The starting design was a 94-residue minibinder set against a bacterial translation initiation inhibitor.

Target sequence: MGIPTFMMFDAAPDACAPYSHVVESDGWLWITGQMPNYPDDHAKPLPDGIEAQTRNVMHNLEIVLGELGIGFGNVVQTRAFLTEFKRDYESFNGVYKSYFEPGKLPARTCIGVTALALDALVEVDFVARRP

Starting binder sequence: RNLDDLDPAELQRLIQDIIEEAMEDFRRRNPDRLDPDEDELRDFARRFERAGFEAGVDSREGIVIVGYTQRGRRRVLIIEIRRGRVFVITRPLR

The predicted pose of the binder on its target:
């Protein structure tokens, strides 16, 4: 009966815009896009460069996954948004793929965008499935 | 069954299952109402208690409060049903 649950987690970065951290319906989990900001200090400047920013994004997603009791192996789809696509695509991929089991990568859209909040270089969101 | 024996995925599935079943039962019994009253919120809390959680209702705020431990860390769920939607805040304790 898909009655959705709208979830927020105090351990994940604060919502600085109108969204939920996760919406769940029928075992499907829509996980909000994460920025490379720090979960304990939203005023702290972003780290320099795509690799450090990607690690921060994936760390923030990992916090949310942990609150859901699941891991990267439960992710079925990702979307990745890069503000400097041509410059950063290969370096982004190198960091990104290290979080997933080889041969079990999620479906993905990865595109260039004009801008992201906080002047971020990258944002990533997930769709996951409870096991 | 001890909640500490569940792995994190099992624990979170159990929590979500309780919420969904309680809401489904509420909606079936009350098709013209969006939100539970105090008696129905106490039923939500009792469902969590029967599953081994600490649970209660804050009647003033119209919320169900659920306490549990996951991997040695205490957590509190604050569950509000408002305008037919279920909102959950998970807060680490201390």
């Amino acid at each position: 009966m898909g009655i959705p649950t709208f979830m927020m987690f105090d351990a994940a970065p604060d919502a600085c815009a109108p969204y939920s951290h996760v919406v769940e319906s029928d075992g499907w989990l829509w996980i909000t896009g994460q920025m490379p900001n720090y979960p304990d200090d939203h005023a702290k400047p972003l780290p320099d460069g795509i690799e450090a920013q990607t690690r921060n994004v994936m760390h923030n997603l990992e916090i949310v996954l942990g609150e859901l009791g699941i891991g990267f192996g439960n992710v079925v789809q990702t979307r990745a948004f890069l503000t400097e696509f041509k410059r950063d695509y290969e370096s982004f991929n190198g960091v990104y793929k290290s979080y997933f089991e080889p041969g079990k990568l999620p479906a993905r859209t990865c595109i260039g965008v004009t801008a992201l909040a906080l002047d971020a270089l990258v944002e990533v969101d997930f769709v996951a499935r409870r096991p | 069954r001890n909640l500490d024996d569940l792995d994190p995925a099992e624990l979170q599935r159990l929590i979500q299952d309780i919420i969904e079943e309680a809401m489904e039962d509420f909606r079936r019994r009350n098709p013209d109402r969006l939100d539970p009253d105090e008696d129905e919120l106490r039923d939500f809390a009792r469902r969590f208690e029967r599953a081994g959680f600490e649970a209660g209702v804050d009647s003033r705020e119209g919320i169900v409060i659920v306490g549990y431990t996951q991997r040695g860390r205490r957590r509190v769920l604050i569950i509000e049903i408002r305008r037919g939607r279920v909102f959950v805040i998970t807060r680490p304790l201390r």

All structures and outcomes described here were computed, and none was tested experimentally.

Strand 4 of the binder paired with the target's N-terminal strand, binder Val86, Val88 and Thr90 forming backbone hydrogen bonds along target Phe6, Met8 and Asp10. Binder helix 1 ran from target Gly69 and Leu68 past Glu24 to Ile3. Each variant was made from the incumbent, the best design at that point.

## Variant 1

E20R changed a helix 1 glutamate near the like-charged target Glu24. In strand 4, V88I and R91K replaced residues that touched target Thr5 and formed a salt bridge with target Asp10, respectively. Predicted affinity decreased sharply. Binder Arg20 found no stable partner, Ile88 kept the valine's contacts, and Lys91 touched target Asp10 without the salt bridge. No single substitution could be blamed.

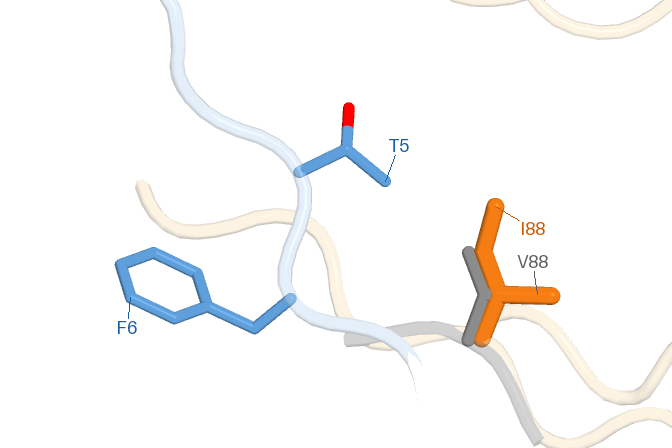
V88I beside target Thr5 and Phe6, with the old side chain gray, the new one orange and target residues blue. These views use one predicted model apiece and draw its polar contacts as dashes; some don't hold up in repeat predictions, and the text doesn't count them.

## Variant 2

Q16R and E24R altered helix 1, where Gln16 had hydrogen-bonded to target Thr5 and touched target Glu24, and the binder's own Glu24 had grazed target Met1 and Ile3. Predicted binding was greatly reduced. The binder could not be placed reliably, so no new contacts were available to explain the loss.

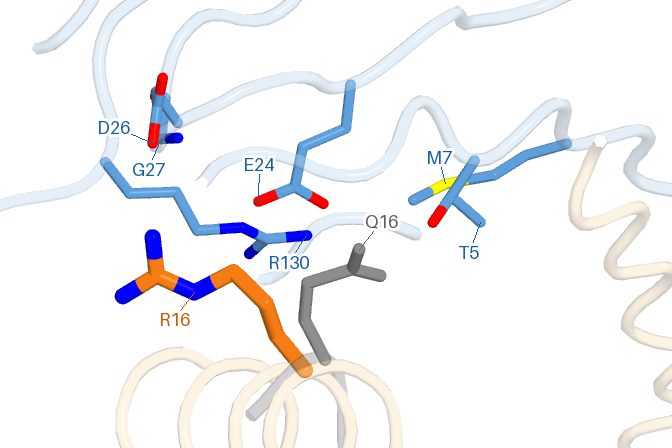
Q16R with target Thr5, Met7, Glu24, Asp26, Gly27 and Arg130.

## Variant 3

E24H and R27Y changed helix 1 residues near target Ile3, while R85V replaced a strand 4 arginine resting on target Phe6. The predicted effect was negative. Binder Tyr27 and Val85 kept those partners, His24 only brushed target Met1, and binder Arg13 gained a hydrogen bond to the backbone of target Arg130. These contacts did not explain the decline.

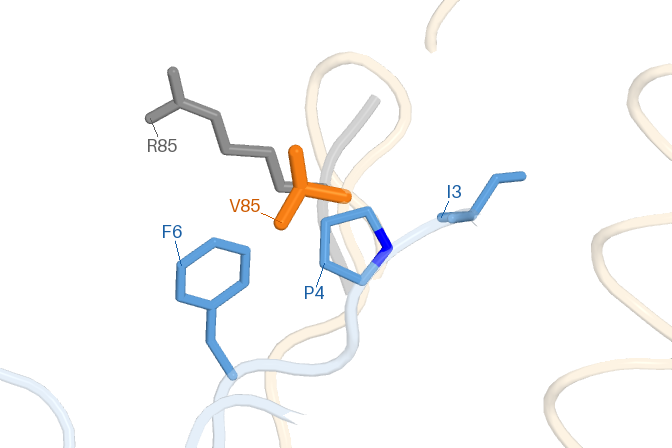
R85V with target Ile3, Pro4 and Phe6.

## Variant 4

A9M replaced a helix 1 alanine whose backbone bonded to target Gly69, and V88W replaced the strand 4 valine against target Thr5. The pair was predicted to destabilize the complex severely. No dependable binding mode emerged, possibly because sites where the backbones meet leave little room for bulk.

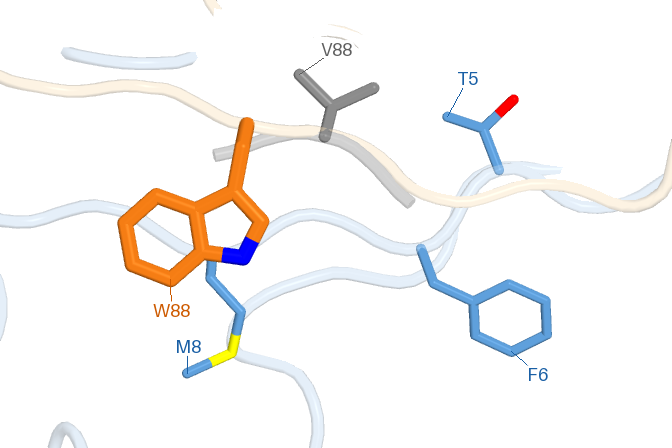
V88W with target Thr5, Phe6 and Met8.

## Variant 5

P8Q changed a helix 1 proline lying on target Gly69, and I89R a strand 4 isoleucine that scarcely reached target Met8 and Asp10. The combination was computed to be unfavorable. Binder Gln8 nevertheless added a hydrogen bond to the backbone of target Gly66, and binder Arg89 formed a salt bridge with target Asp10. Losing proline's rigidity near the start of the helix may have outweighed these gains.

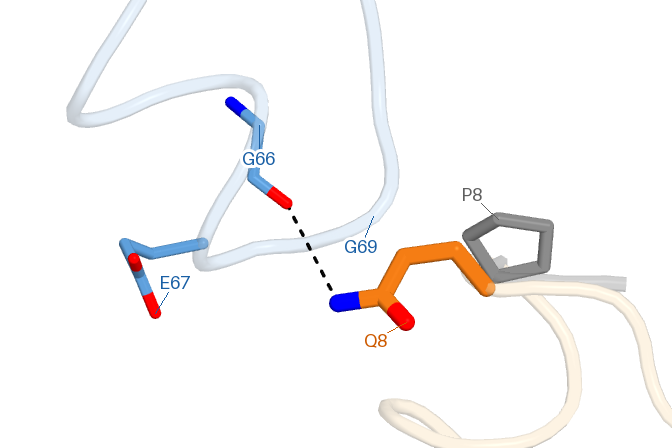
P8Q with target Gly66, Glu67 and Gly69.

## Variant 6

F87W and V88T replaced strand 4 neighbors whose side chains lay against target Phe6 and Thr5, respectively. Predicted affinity increased, and this variant became the incumbent. Binder Trp87 stayed on target Phe6, while binder Thr88 kept the backbone pairing but gave up the packing against target Thr5. Binder Arg13 and Gln70 gained hydrogen bonds to the target backbone at Arg130 and Gly66. A broader ring or a small, polar, strand-favoring threonine could each have helped.

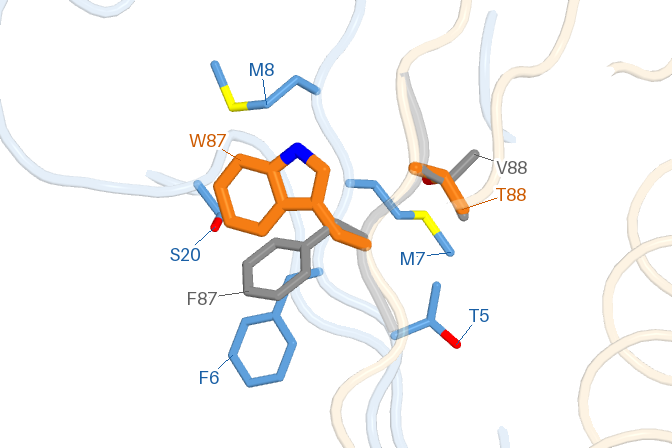
V88T and F87W with target Thr5, Phe6, Met7, Met8 and Ser20.

## Variant 7

A9H, Q70R and T90W were combined. Binder Ala9 had contacted target Gly69 and Pro131, Gln70 in strand 2 had bonded to target Gly66, and Thr90 in strand 4 had paired with the target backbone while touching target Phe9. The predicted effect was strongly negative. The binder's position became uncertain; crowding by larger side chains was a plausible cause.

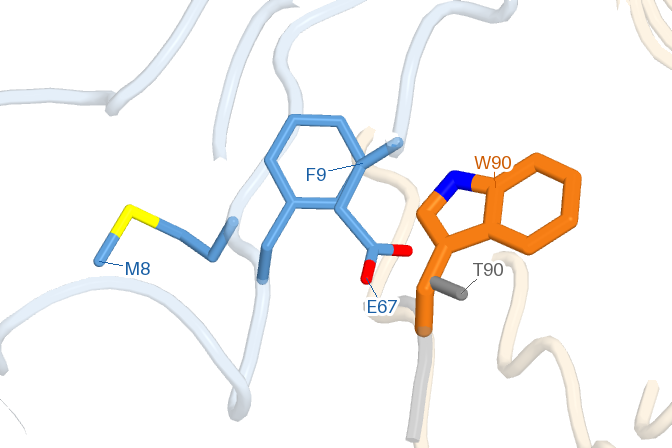
T90W with target Met8, Phe9 and Glu67.

## Variant 8

I89R was made alone, at the strand 4 isoleucine in marginal contact with target Met8 and Asp10. Predicted binding was improved, and the substitution was carried forward. The arginine lay against both residues and formed a salt bridge with the aspartate, so its reach, and perhaps its charge, suited the site. The loss in variant 5 therefore probably reflected P8Q or the different neighbors in strand 4.

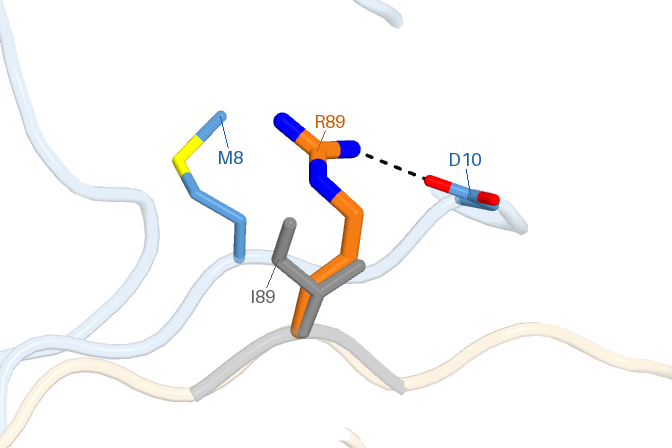
I89R with target Met8 and Asp10.

## Variant 9

M23V and R27Y changed helix 1 residues resting on target Ile3, and T88S trimmed the threonine paired with target Phe6 and Met8. Predicted binding was essentially unchanged, and the incumbent stayed. The new residues preserved these contacts, although binder Ala9 lost its contact with target Pro131. Binder position 88 interacted through its backbone, which may explain why serine was tolerated.

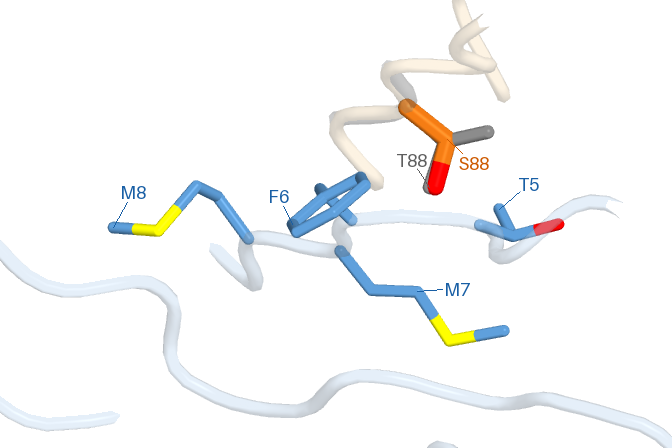
T88S with target Thr5, Phe6, Met7 and Met8.

## Variant 10

In strand 4, R89S removed the arginine on target Met8 and Asp10, and T90L replaced the backbone-paired threonine beside target Phe9. Predicted affinity decreased steeply. No trustworthy arrangement of the complex resulted. Serine's short reach or leucine's weaker preference for strands might have contributed.

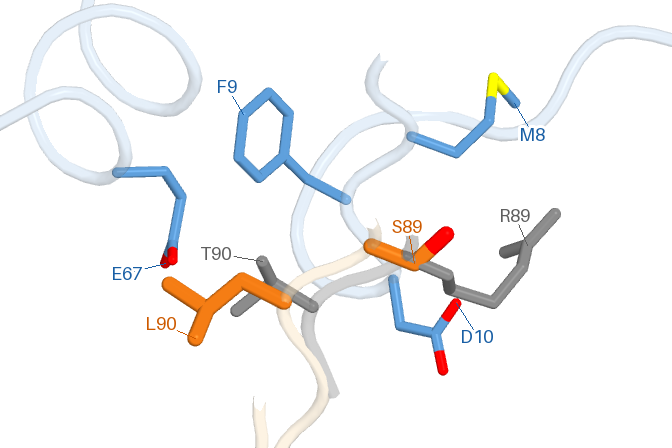
T90L and R89S superimposed on the incumbent's pose, with target Met8, Phe9, Asp10 and Glu67.

## Variant 11

Q70M replaced the strand 2 glutamine bonded to the backbone of target Gly66, while R85L and W87Y changed strand 4 residues touching target Phe6. The set was predicted to stabilize the complex and entered the incumbent. Binder Met70 now lay against target Glu67, and binder Leu85 and Tyr87 both remained on target Phe6. Better nonpolar packing was a reasonable explanation, though the individual contributions were not separated.

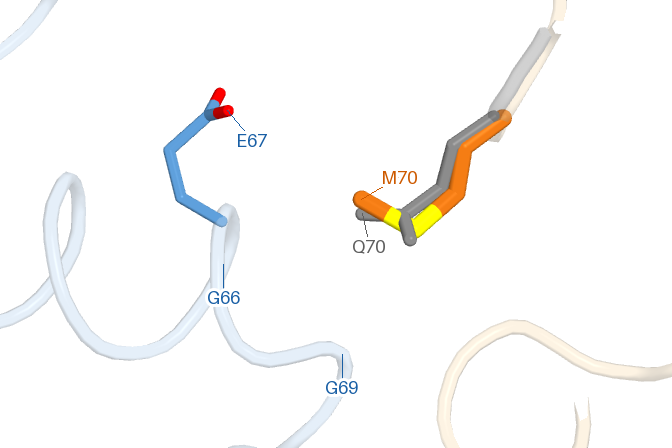
Q70M with target Gly66, Glu67 and Gly69.

## Variant 12

Q12Y replaced a helix 1 glutamine touching target Leu68. It was computed to be highly unfavorable. The tyrosine reached target Met7, Glu24, Leu68 and Arg130 and hydrogen-bonded to the glutamate, but binder Arg13 now sat near the positive target Arg130. That repulsion, or the cost of burying charged groups under a ring, may have outweighed the wider contact.

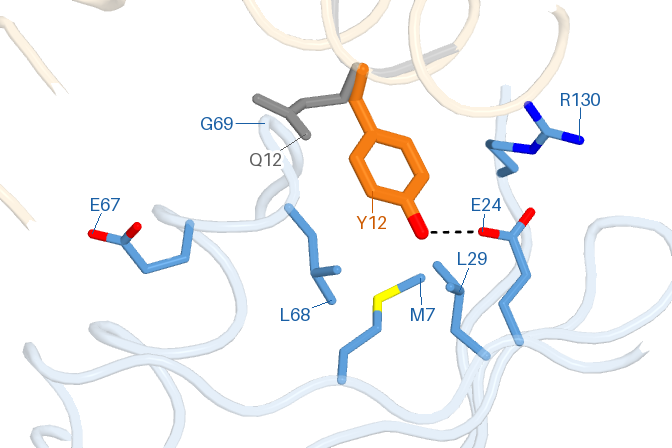
Q12Y with target Met7, Glu24, Leu29, Glu67, Leu68, Gly69 and Arg130.

## Variant 13

Q16E changed the helix 1 glutamine bonded to target Thr5. In strand 4, V86L replaced a valine on that same threonine, and R89L the arginine paired with target Asp10. Predicted binding was markedly reduced. Binder Glu16 lost the hydrogen bond and faced the negative target Glu24, which binder Glu20 no longer approached. Binder Leu86 additionally reached target Ile3, and binder Leu89 touched target Met8 and Phe9 with no salt bridge. Charge repulsion and lost polar bonds were likely contributors.

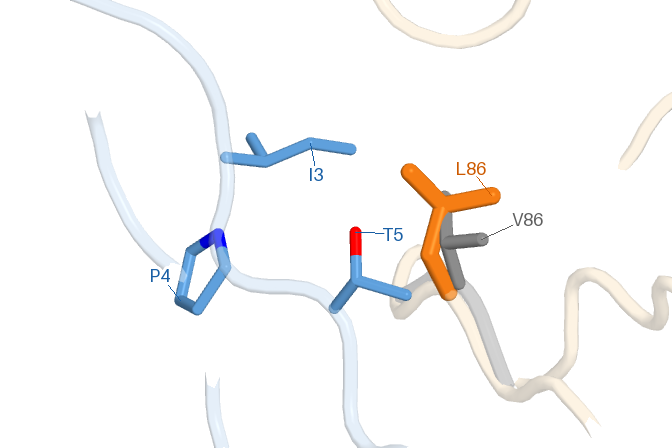
V86L with target Ile3, Pro4 and Thr5.

## Variant 14

R89F alone replaced the strand 4 arginine on target Met8 and Asp10. The predicted effect was about neutral, and the incumbent was retained. The phenylalanine covered both residues and binder Pro92 gained contact with target Asp10, while the salt bridges from binder positions 89 and 91 disappeared. Packing could apparently make up for charge pairing here.

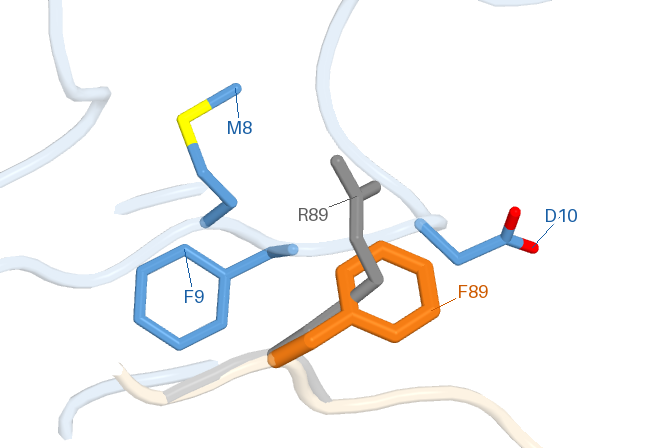
R89F with target Met8, Phe9 and Asp10.

## Variant 15

In helix 1, A9S changed the alanine against target Gly69 and Pro131, and Q16N shortened the glutamine spanning target Thr5 and Glu24. Predicted affinity decreased. The serine kept the backbone bond to target Gly69 but left Pro131, and the asparagine hydrogen-bonded to target Glu24 instead of Thr5. Either lost contact could have mattered.

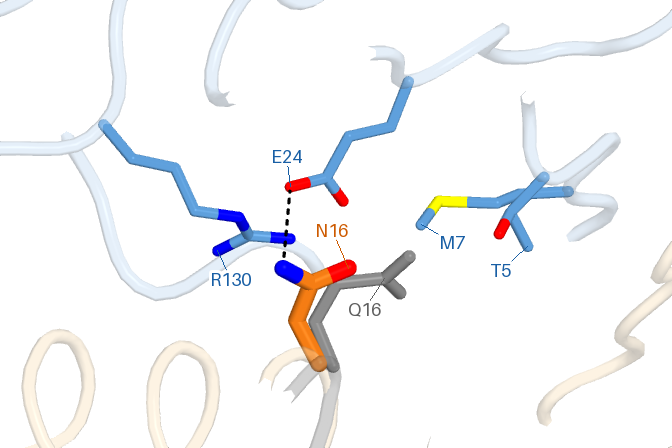
Q16N with target Thr5, Met7, Glu24 and Arg130.

## Variant 16

R27Q replaced the helix 1 arginine lying on target Ile3. Predicted binding was practically unchanged, and the substitution was not kept. Glutamine made the same contact, suggesting that the charge mattered little against this nonpolar partner.

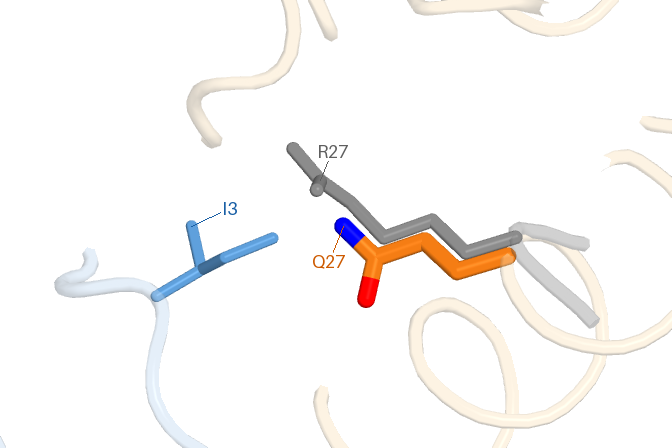
R27Q with target Ile3.

## The final design and what the target favored

The best design was variant 11, which differed from the start by Q70M, R85L, F87Y, V88T and I89R. Its predicted binding was greatly improved over the start, and its interface was modelled with confidence.

Final binder sequence: RNLDDLDPAELQRLIQDIIEEAMEDFRRRNPDRLDPDEDELRDFARRFERAGFEAGVDSREGIVIVGYTMRGRRRVLIIEIRRGLVYTRTRPLR

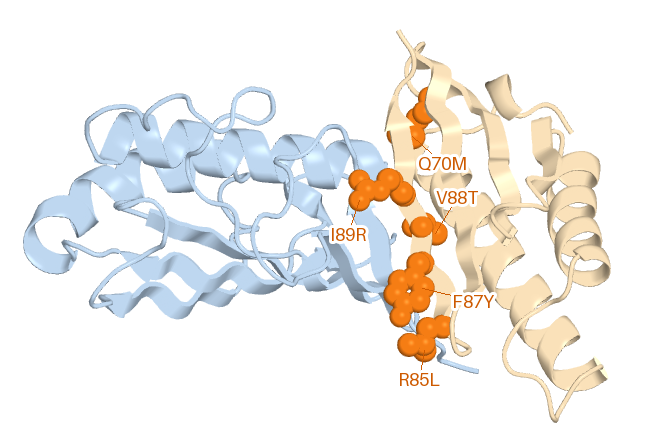
The whole final complex, with the target pale blue, the binder pale orange and side chains that differ from the start as orange spheres.

The predictions favored an interface built on backbone pairing between binder positions 86, 88 and 90 and target Phe6, Met8 and Asp10, with compact residues such as valine and threonine in those positions. The alternating binder positions suited larger side chains: leucine at 85 and an aromatic ring at 87 against target Phe6, and arginine or phenylalanine at 89 across target Met8 and Asp10. Binder Met70 against target Glu67 was part of a favorable set, although only I89R was shown to help by itself.

In binder helix 1, the predictions favored keeping Pro8 and Ala9 at target Gly69, Gln12 at target Leu68, and Gln16 bonded to target Thr5, whereas binder position 27 was tolerant. They disfavored tyrosine at binder position 12 despite its added contacts. On the weaker evidence of combined substitutions, they also argued against bulky residues at binder positions 9, 88 and 90, and against either charge at position 16.